# Shaping a nanobody against a Xanthomonadales protein

A histidine, the only one in its chain, sits on a helix of our target, a cytoplasmic protein from Xanthomonadales. What should a nanobody offer the surface around it? Every structure and binding effect described here is a computational prediction, not a measurement.

The target sequence: MTQVQTRMSRTSELSFNRQALASSQIAVCVYCLKEFQPSRITEWVDEGSGGETALCPFCDIDAVAGFNGEVDSAWVADEHRKQLEYK

The starting nanobody: QVQLQQSGGGLVQAGGSLRLSCAASGRTDSIGWMGWFRQAPGKEREFVGGIILTYNVPTYADSVRGRFTISRDDAKATVYLQMNSLKPEDTAVYYCATADSSSDGTSSGADLIWGQGTQVTVSS

Computed backbone of the complex, before any changes:
Amino acid sequence: MTQVQTRMSRTSELSFNRQALASSQIAVCVYCLKEFQPSRITEWVDEGSGGETALCPFCDIDAVAGFNGEVDSAWVADEHRKQLEYK
Amino acid sequence: QVQLQQSGGGLVQAGGSLRLSCAASGRTDSIGWMGWFRQAPGKEREFVGGIILTYNVPTYADSVRGRFTISRDDAKATVYLQMNSLKPEDTAVYYCATADSSSDGTSSGADLIWGQGTQVTVSS
């Protein structure tokens, strides 16, 4: 019954994620699939009242999610698929 | 620089099978994803399936799930698309692709690098 924390590794959605990413151990761009430290994020889109959304420092796409511990690779794969289907 | 070379394809009867190959060359150590798209005459190019190489996680379009399987041979830097239970609607030119981040200003990481295309024709 103590396994829930391992499965709750994702800290953020793909938007409105500045606070979540600031406290995350790792960031992943679901478009270009690079992993990087959240501190590498230098550009943000101001979304108004909802907050700010990260841009990937490698490909500039607003497709960055945060994780603590293990990256949820199945979730990343599904999000990547969605990016390619609607590109 | 990455270049993709495709092989396989051809003409097959409905219900048959084919295997497509996509071999990467050049700077292949930075490739995180390889995938397949297809384009039938008069239609837009559509996603078929792909694999995140870093995590070894495949994904498939709903129309091919259960019939197509992606596999890889890391020693050859090659990804395969095994197509089983083929239907006439699978007829298309199949393209493999990978994501590449280019220098600033001329292209974004949104651009894909494409293979040359392989015709697959499924006759009824």
């Amino acid at each position: 019954m103590t396994q829930v924390q391992t499965r709750m590794s994702r800290t953020s959605e793909l938007s409105f994620n500045r606070q979540a990413l600031a406290s995350s151990q790792i960031a992943v761009c679901v478009y270009c699939l690079k992993e990087f430290q959240p501190s590498r994020i230098t550009e943000w889109v101001d979304e108004g009242s909802g907050g700010e959304t990260a841009l990937c420092p490698f490909c500039d796409i607003d497709a960055v999610a945060g994780f603590n511990g293990e990256v949820d690779s199945a979730w990343v794969a599904d999000e990547h698929r969605k990016q390619l289907e609607y590109k | 620089q990455v270049q993709l070379q495709q092989s396989g394809g051809g003409l097959v009867q409905a219900g048959g099978s084919l295997r497509l190959s996509c071999a990467a060359s050049g700077r292949t150590d930075s490739i995180g994803w390889m995938g397949w798209f297809r384009q039938a005459p008069g239609k837009e190019r559509e996603f078929v399936g792909g694999i995140i190489l870093t995590y070894n996680v495949p994904t498939y379009a709903d129309s091919v799930r259960g019939r197509f399987t992606i596999s890889r041979d890391d020693a050859k830097a090659t990804v395969y698309l095994q197509m089983n239970s083929l239907k006439p609607e699978d007829t298309a030119v199949y393209y493999c692709a990978t994501a590449d981040s280019s220098s600033d200003g001329t292209s974004s990481g949104a651009d894909l690098i494409w293979g040359q295309g392989t015709q697959v024709t499924v006759s009824s």

Residues are numbered sequentially along each chain, not by an antibody scheme. Each substitution is made in the working design, the best nanobody so far.

## The CDR2 loop

What does Y55W do? The starting nanobody has no reliable placement on the target, so we cannot say what its Tyr55 touches. Predicted affinity falls, and tyrosine stays. The tryptophan design cannot be placed reliably either, which leaves the comparison uncertain and offers no contacts to explain it.

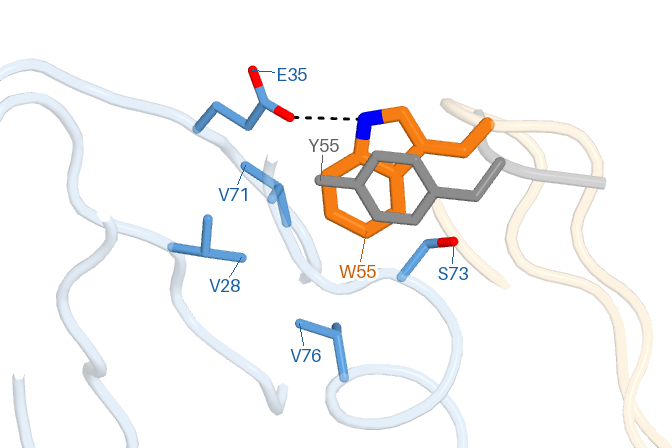
Y55W, with the old side chain in gray, the new one in orange, and target residues including Glu35, Ser73 and Val76 in blue. Throughout, dashed lines are the polar contacts of just the one model drawn; the text counts only contacts that most of the models share.

How about V57I, which adds one carbon to a valine whose partners are equally unknown? The predicted gain is large, and this becomes the working design. The nanobody now takes a well-defined position, with its Ile57 against Ser73 and Ala77 of the target helix. Those small residues plausibly leave a shallow hollow that isoleucine fills better than valine.

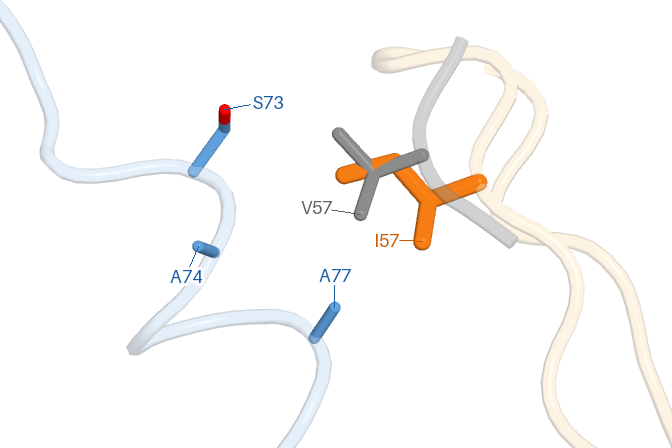
V57I beside target Ser73, Ala74 and Ala77.

What follows from I57S, which puts a hydroxyl group where isoleucine meets target Ser73 and Ala77? Predicted affinity falls sharply, so Ile57 stays. The complex is no longer clearly defined. Taken together, valine, isoleucine and serine suggest that this position needs enough nonpolar bulk to reach the helix.

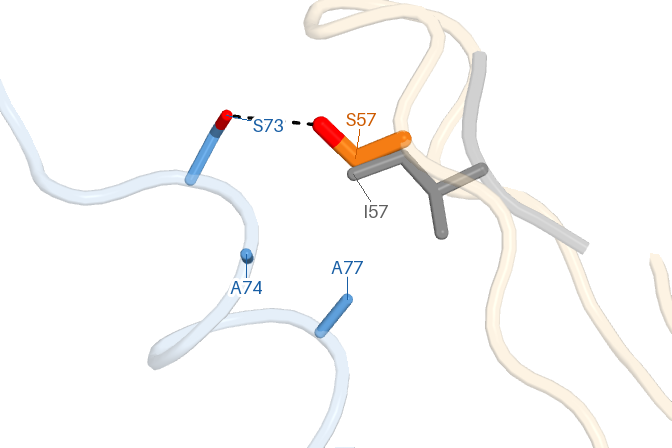
I57S with target Ser73, Ala74 and Ala77.

## Across the three binding loops

In CDR3, Ser103 rests against the target's Phe58. What happens when S103F offers that ring another ring? The result is a large predicted loss, and the substitution is dropped. No dependable binding arrangement remains. Aromatic rings can stack well, but there is probably too little room for one here.

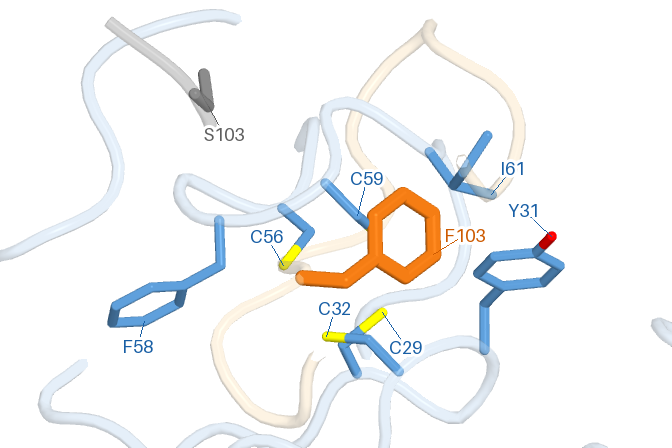
S103F laid onto the earlier design's pose, near target Tyr31, Phe58 and Cys59.

Back in CDR2, Tyr55 now hydrogen-bonds to target Glu35 and lies against target Ser73 and Val76. How does Y55N fare? Predicted affinity decreases greatly, and tyrosine is kept. The variant has no trustworthy placement. Asparagine can form hydrogen bonds, but is probably too short to bridge strand and helix. Tyrosine offers both a ring and a hydroxyl at its tip, which the earlier tryptophan also lacks.

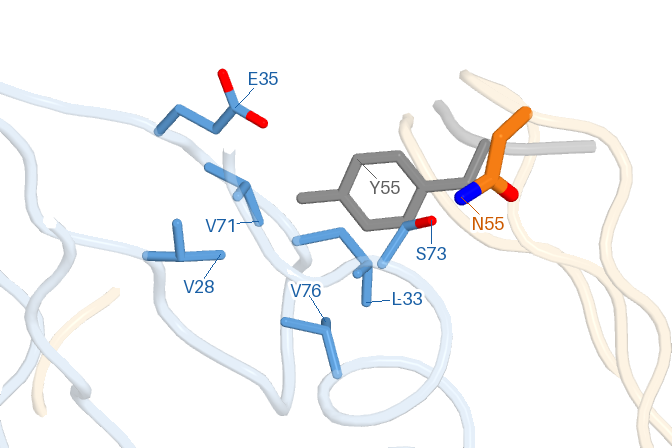
Y55N laid onto the earlier pose, with target Glu35, Ser73 and Val76.

Trp33 of CDR1 contacts the target's histidine, His80, along with target Leu33 and Leu84. What comes of W33L, trading one hydrophobic side chain for another? Predicted affinity falls steeply, and Trp33 remains. The nanobody loses its defined position, perhaps because leucine cannot cover strand and helix together as the broad indole ring does.

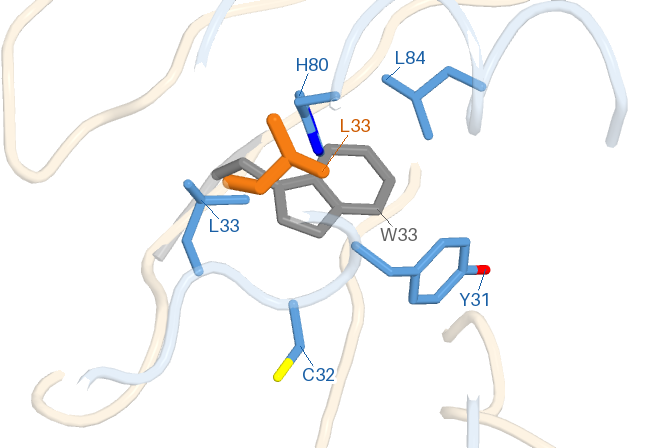
W33L laid onto the earlier pose, with target Leu33, His80 and Leu84.

Leu112 of CDR3 only grazes target Tyr31. What does the longer side chain of L112Y bring? It brings a large predicted loss and is set aside. Without a reliable complex, contacts cannot tell us why. One possibility is that the hydroxyl lands where it gives up water without finding a hydrogen-bond partner.

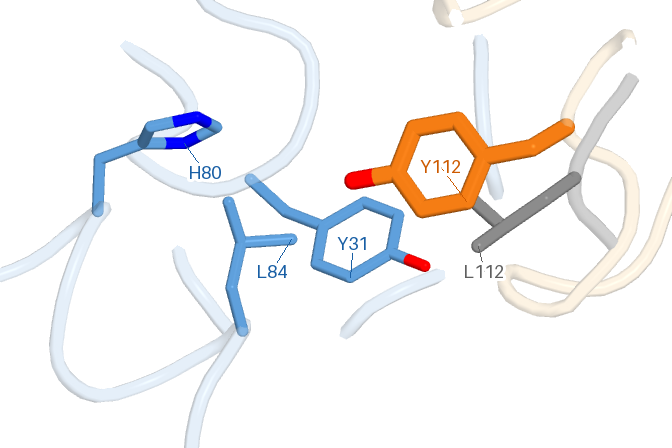
L112Y with target Tyr31, His80 and Leu84.

Nearby, the nanobody's Ala110 touches target Tyr31 and Ile61, and its backbone hydrogen-bonds to that tyrosine. Which way does A110M move things? Predicted affinity is about unchanged, so alanine stays. The nanobody shifts, and its Met110 keeps contact with target Tyr31 while losing the hydrogen bond and target Ile61. The longer side chain seems to be accommodated without net benefit.

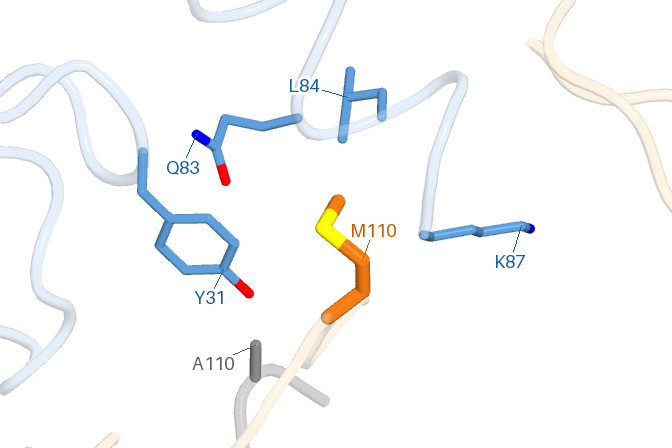
A110M, with the old binder laid onto the new pose, near target Tyr31, Gln83, Leu84 and Lys87.

And W33V, which puts a compact, branched side chain where tryptophan meets target Leu33, His80 and Leu84? The predicted loss is large, and tryptophan again stays. As with leucine, no convincing complex emerges. Hydrophobicity alone appears insufficient here, and the size and flat face of the ring probably matter.

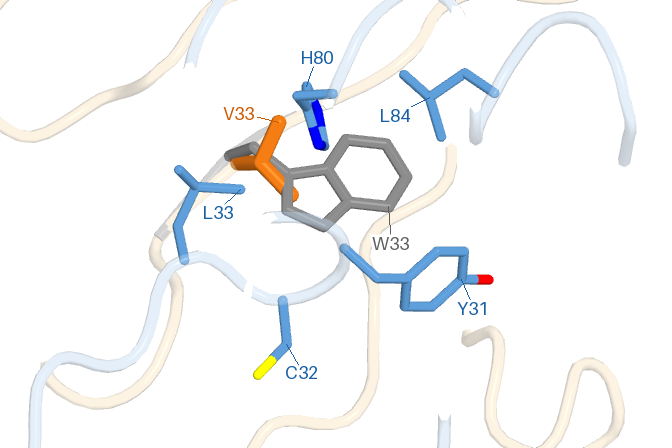
W33V laid onto the earlier pose, with target Leu33, His80 and Leu84.

## Along CDR3

What about S103N, a somewhat larger polar residue in place of the serine beside target Phe58? Predicted affinity rises, and the working design becomes V57I+S103N. Its Asn103 makes only glancing contact with target Lys34 and Phe58. A modest polar group may suit this spot, but such light contacts do not explain the gain.

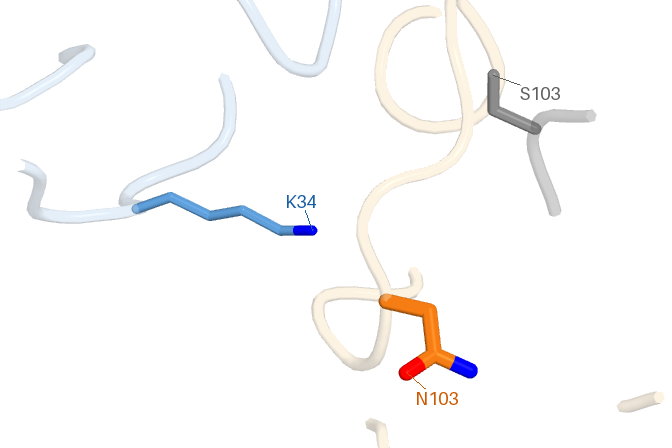
S103N near target Lys34, with the old binder laid onto the new pose.

Return to the nanobody's Leu112 and its faint contact with target Tyr31. What does L112F do? Predicted affinity increases, making V57I+S103N+L112F the working design. Its Phe112 settles against Leu84 on the target helix. The framework gains contacts too: Ala61 meets target Glu85, and the backbone of Asp62 hydrogen-bonds to that glutamate, although this brings two negative charges close together.

A nonpolar ring suits a leucine neighbor, and the framework contacts may contribute. The contrast with tyrosine points to the hydroxyl as a liability, though that earlier design also differs at position 103.

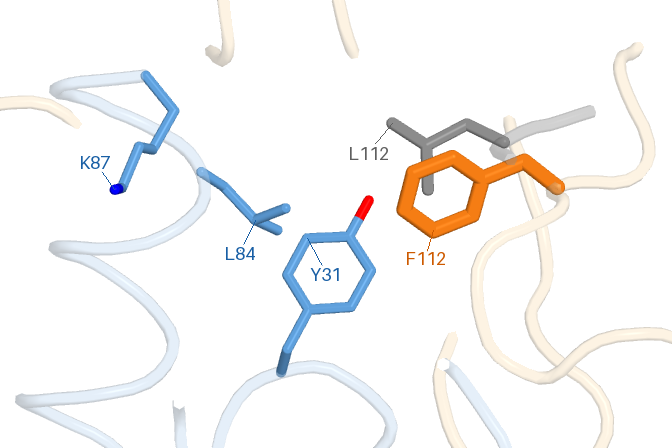
L112F with target Tyr31, Leu84 and Lys87.

Suppose F112V replaces the ring lying on target Leu84 with a small aliphatic group. What then? Predicted affinity decreases sharply, and Phe112 is retained. Val112 merely brushes target Tyr31, and the framework contacts with target Glu85 disappear. The nanobody's Trp33 picks up target Tyr31 and Cys32, including a hydrogen bond to the tyrosine's backbone, but evidently does not compensate. Valine is probably too short to reach the helix.

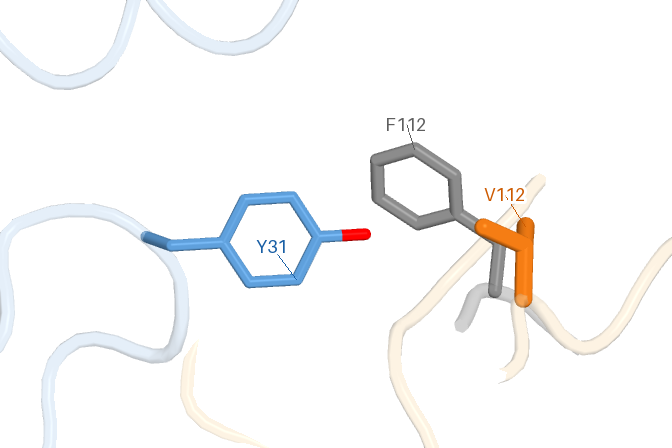
F112V near target Tyr31, with the old binder laid onto the new pose.

## Where CDR3 meets target Phe58 and Lys34

In the working design, Asn103 now sits against target Phe58. How does N103W compare? A large predicted loss follows, so asparagine stays. The variant cannot be positioned with confidence. This echoes phenylalanine at the same position and supports the inference that large rings do not fit.

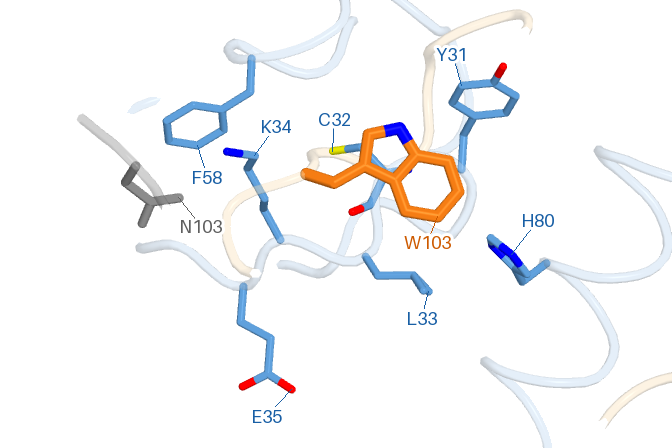
N103W laid onto the earlier pose, with target residues including Tyr31, Lys34 and Phe58.

The nanobody's Ser108 skims target Phe58 and Cys59. What is the effect of S108N? Predicted affinity holds roughly steady, and serine is kept. Asn108 makes the same faint contacts, suggesting a peripheral position where either polar side chain serves.

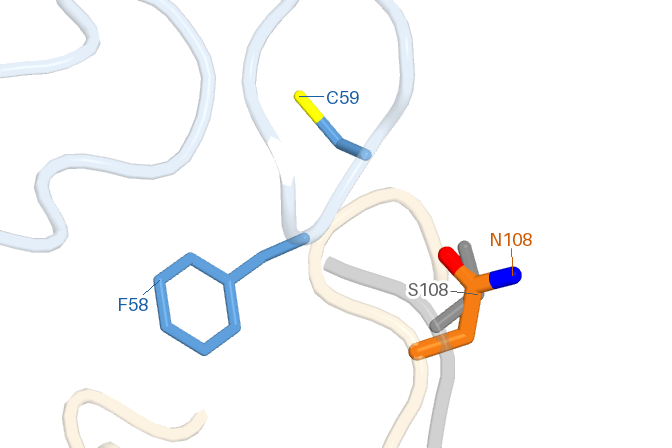
S108N beside target Phe58 and Cys59.

Ser102 of the nanobody hydrogen-bonds through its backbone to target Lys34. What happens when S102D introduces a negative charge? There is no clear predicted gain or loss, and the working design stands. Asp102 has no persistent contact with the target, so no stable salt bridge to the lysine appears. The aspartate may simply face water, and the lost hydrogen bond may be worth little.

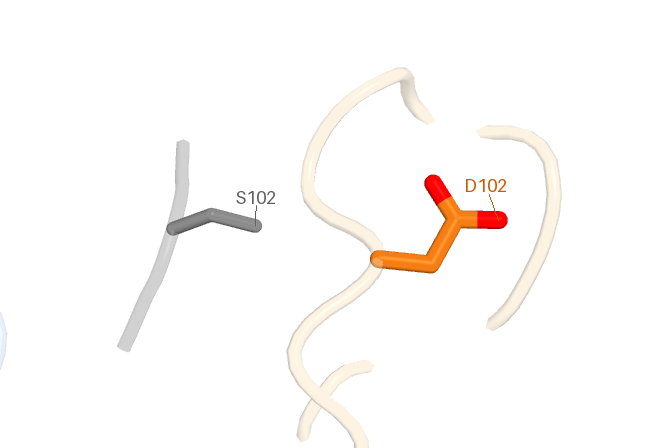
S102D, with the old binder laid onto the new pose.

What if N103S restores serine where asparagine meets target Phe58, now that the nanobody carries Phe112? Predicted affinity stays about level, and Asn103 is retained. Ser103 lightly touches target Lys34, Arg40 and Phe58. Asparagine's earlier advantage may therefore depend on the rest of the loop, or be less robust than it first appears.

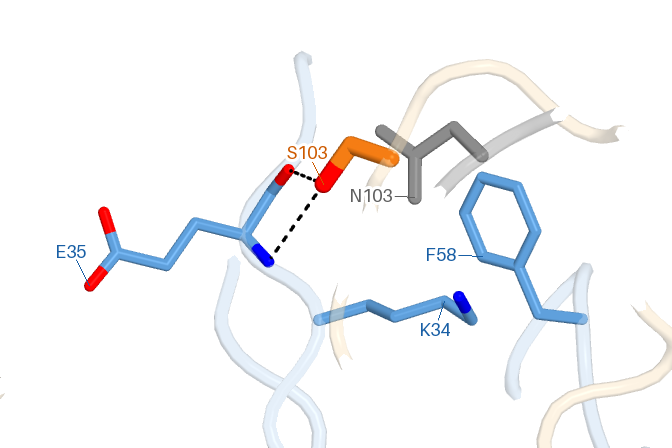
N103S with target Lys34, Glu35 and Phe58.

## The whole interface

The best design overall is V57I+S103N+L112F, with a confidently modelled interface and a large predicted gain over the start.

Its sequence: QVQLQQSGGGLVQAGGSLRLSCAASGRTDSIGWMGWFRQAPGKEREFVGGIILTYNIPTYADSVRGRFTISRDDAKATVYLQMNSLKPEDTAVYYCATADSSNDGTSSGADFIWGQGTQVTVSS

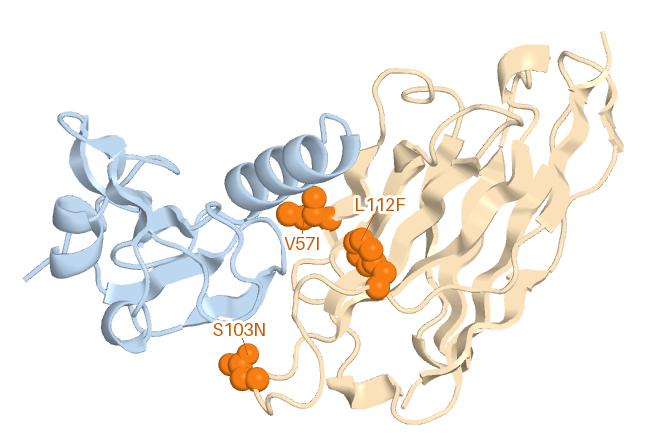
The final complex, with the target in pale blue, the nanobody in pale orange and the side chains that differ from the start as orange spheres.

So what does this target want? The predictions favor well-fitted nonpolar side chains along its helix. Nanobody Ile57 covers target Ser73 and Ala77, Trp33 spans target Leu33, His80 and Leu84 while hydrogen-bonding to the histidine, and Phe112 meets target Leu84. The nanobody's Tyr55 adds a ring against the helix and a hydrogen bond to target Glu35. Its Phe37, Phe47 and Ile52 also line the helix, though no substitution tests them.

Near target Phe58 and Lys34, the predictions favor small polar residues, with serine or asparagine acceptable at nanobody positions 103 and 108. Aspartate at 102 and methionine at 110 bring no predicted benefit. What the predictions disfavor in the nanobody is shrinking Trp33, Tyr55, Ile57 or Phe112, placing tyrosine at 112, or putting a large aromatic ring at 103.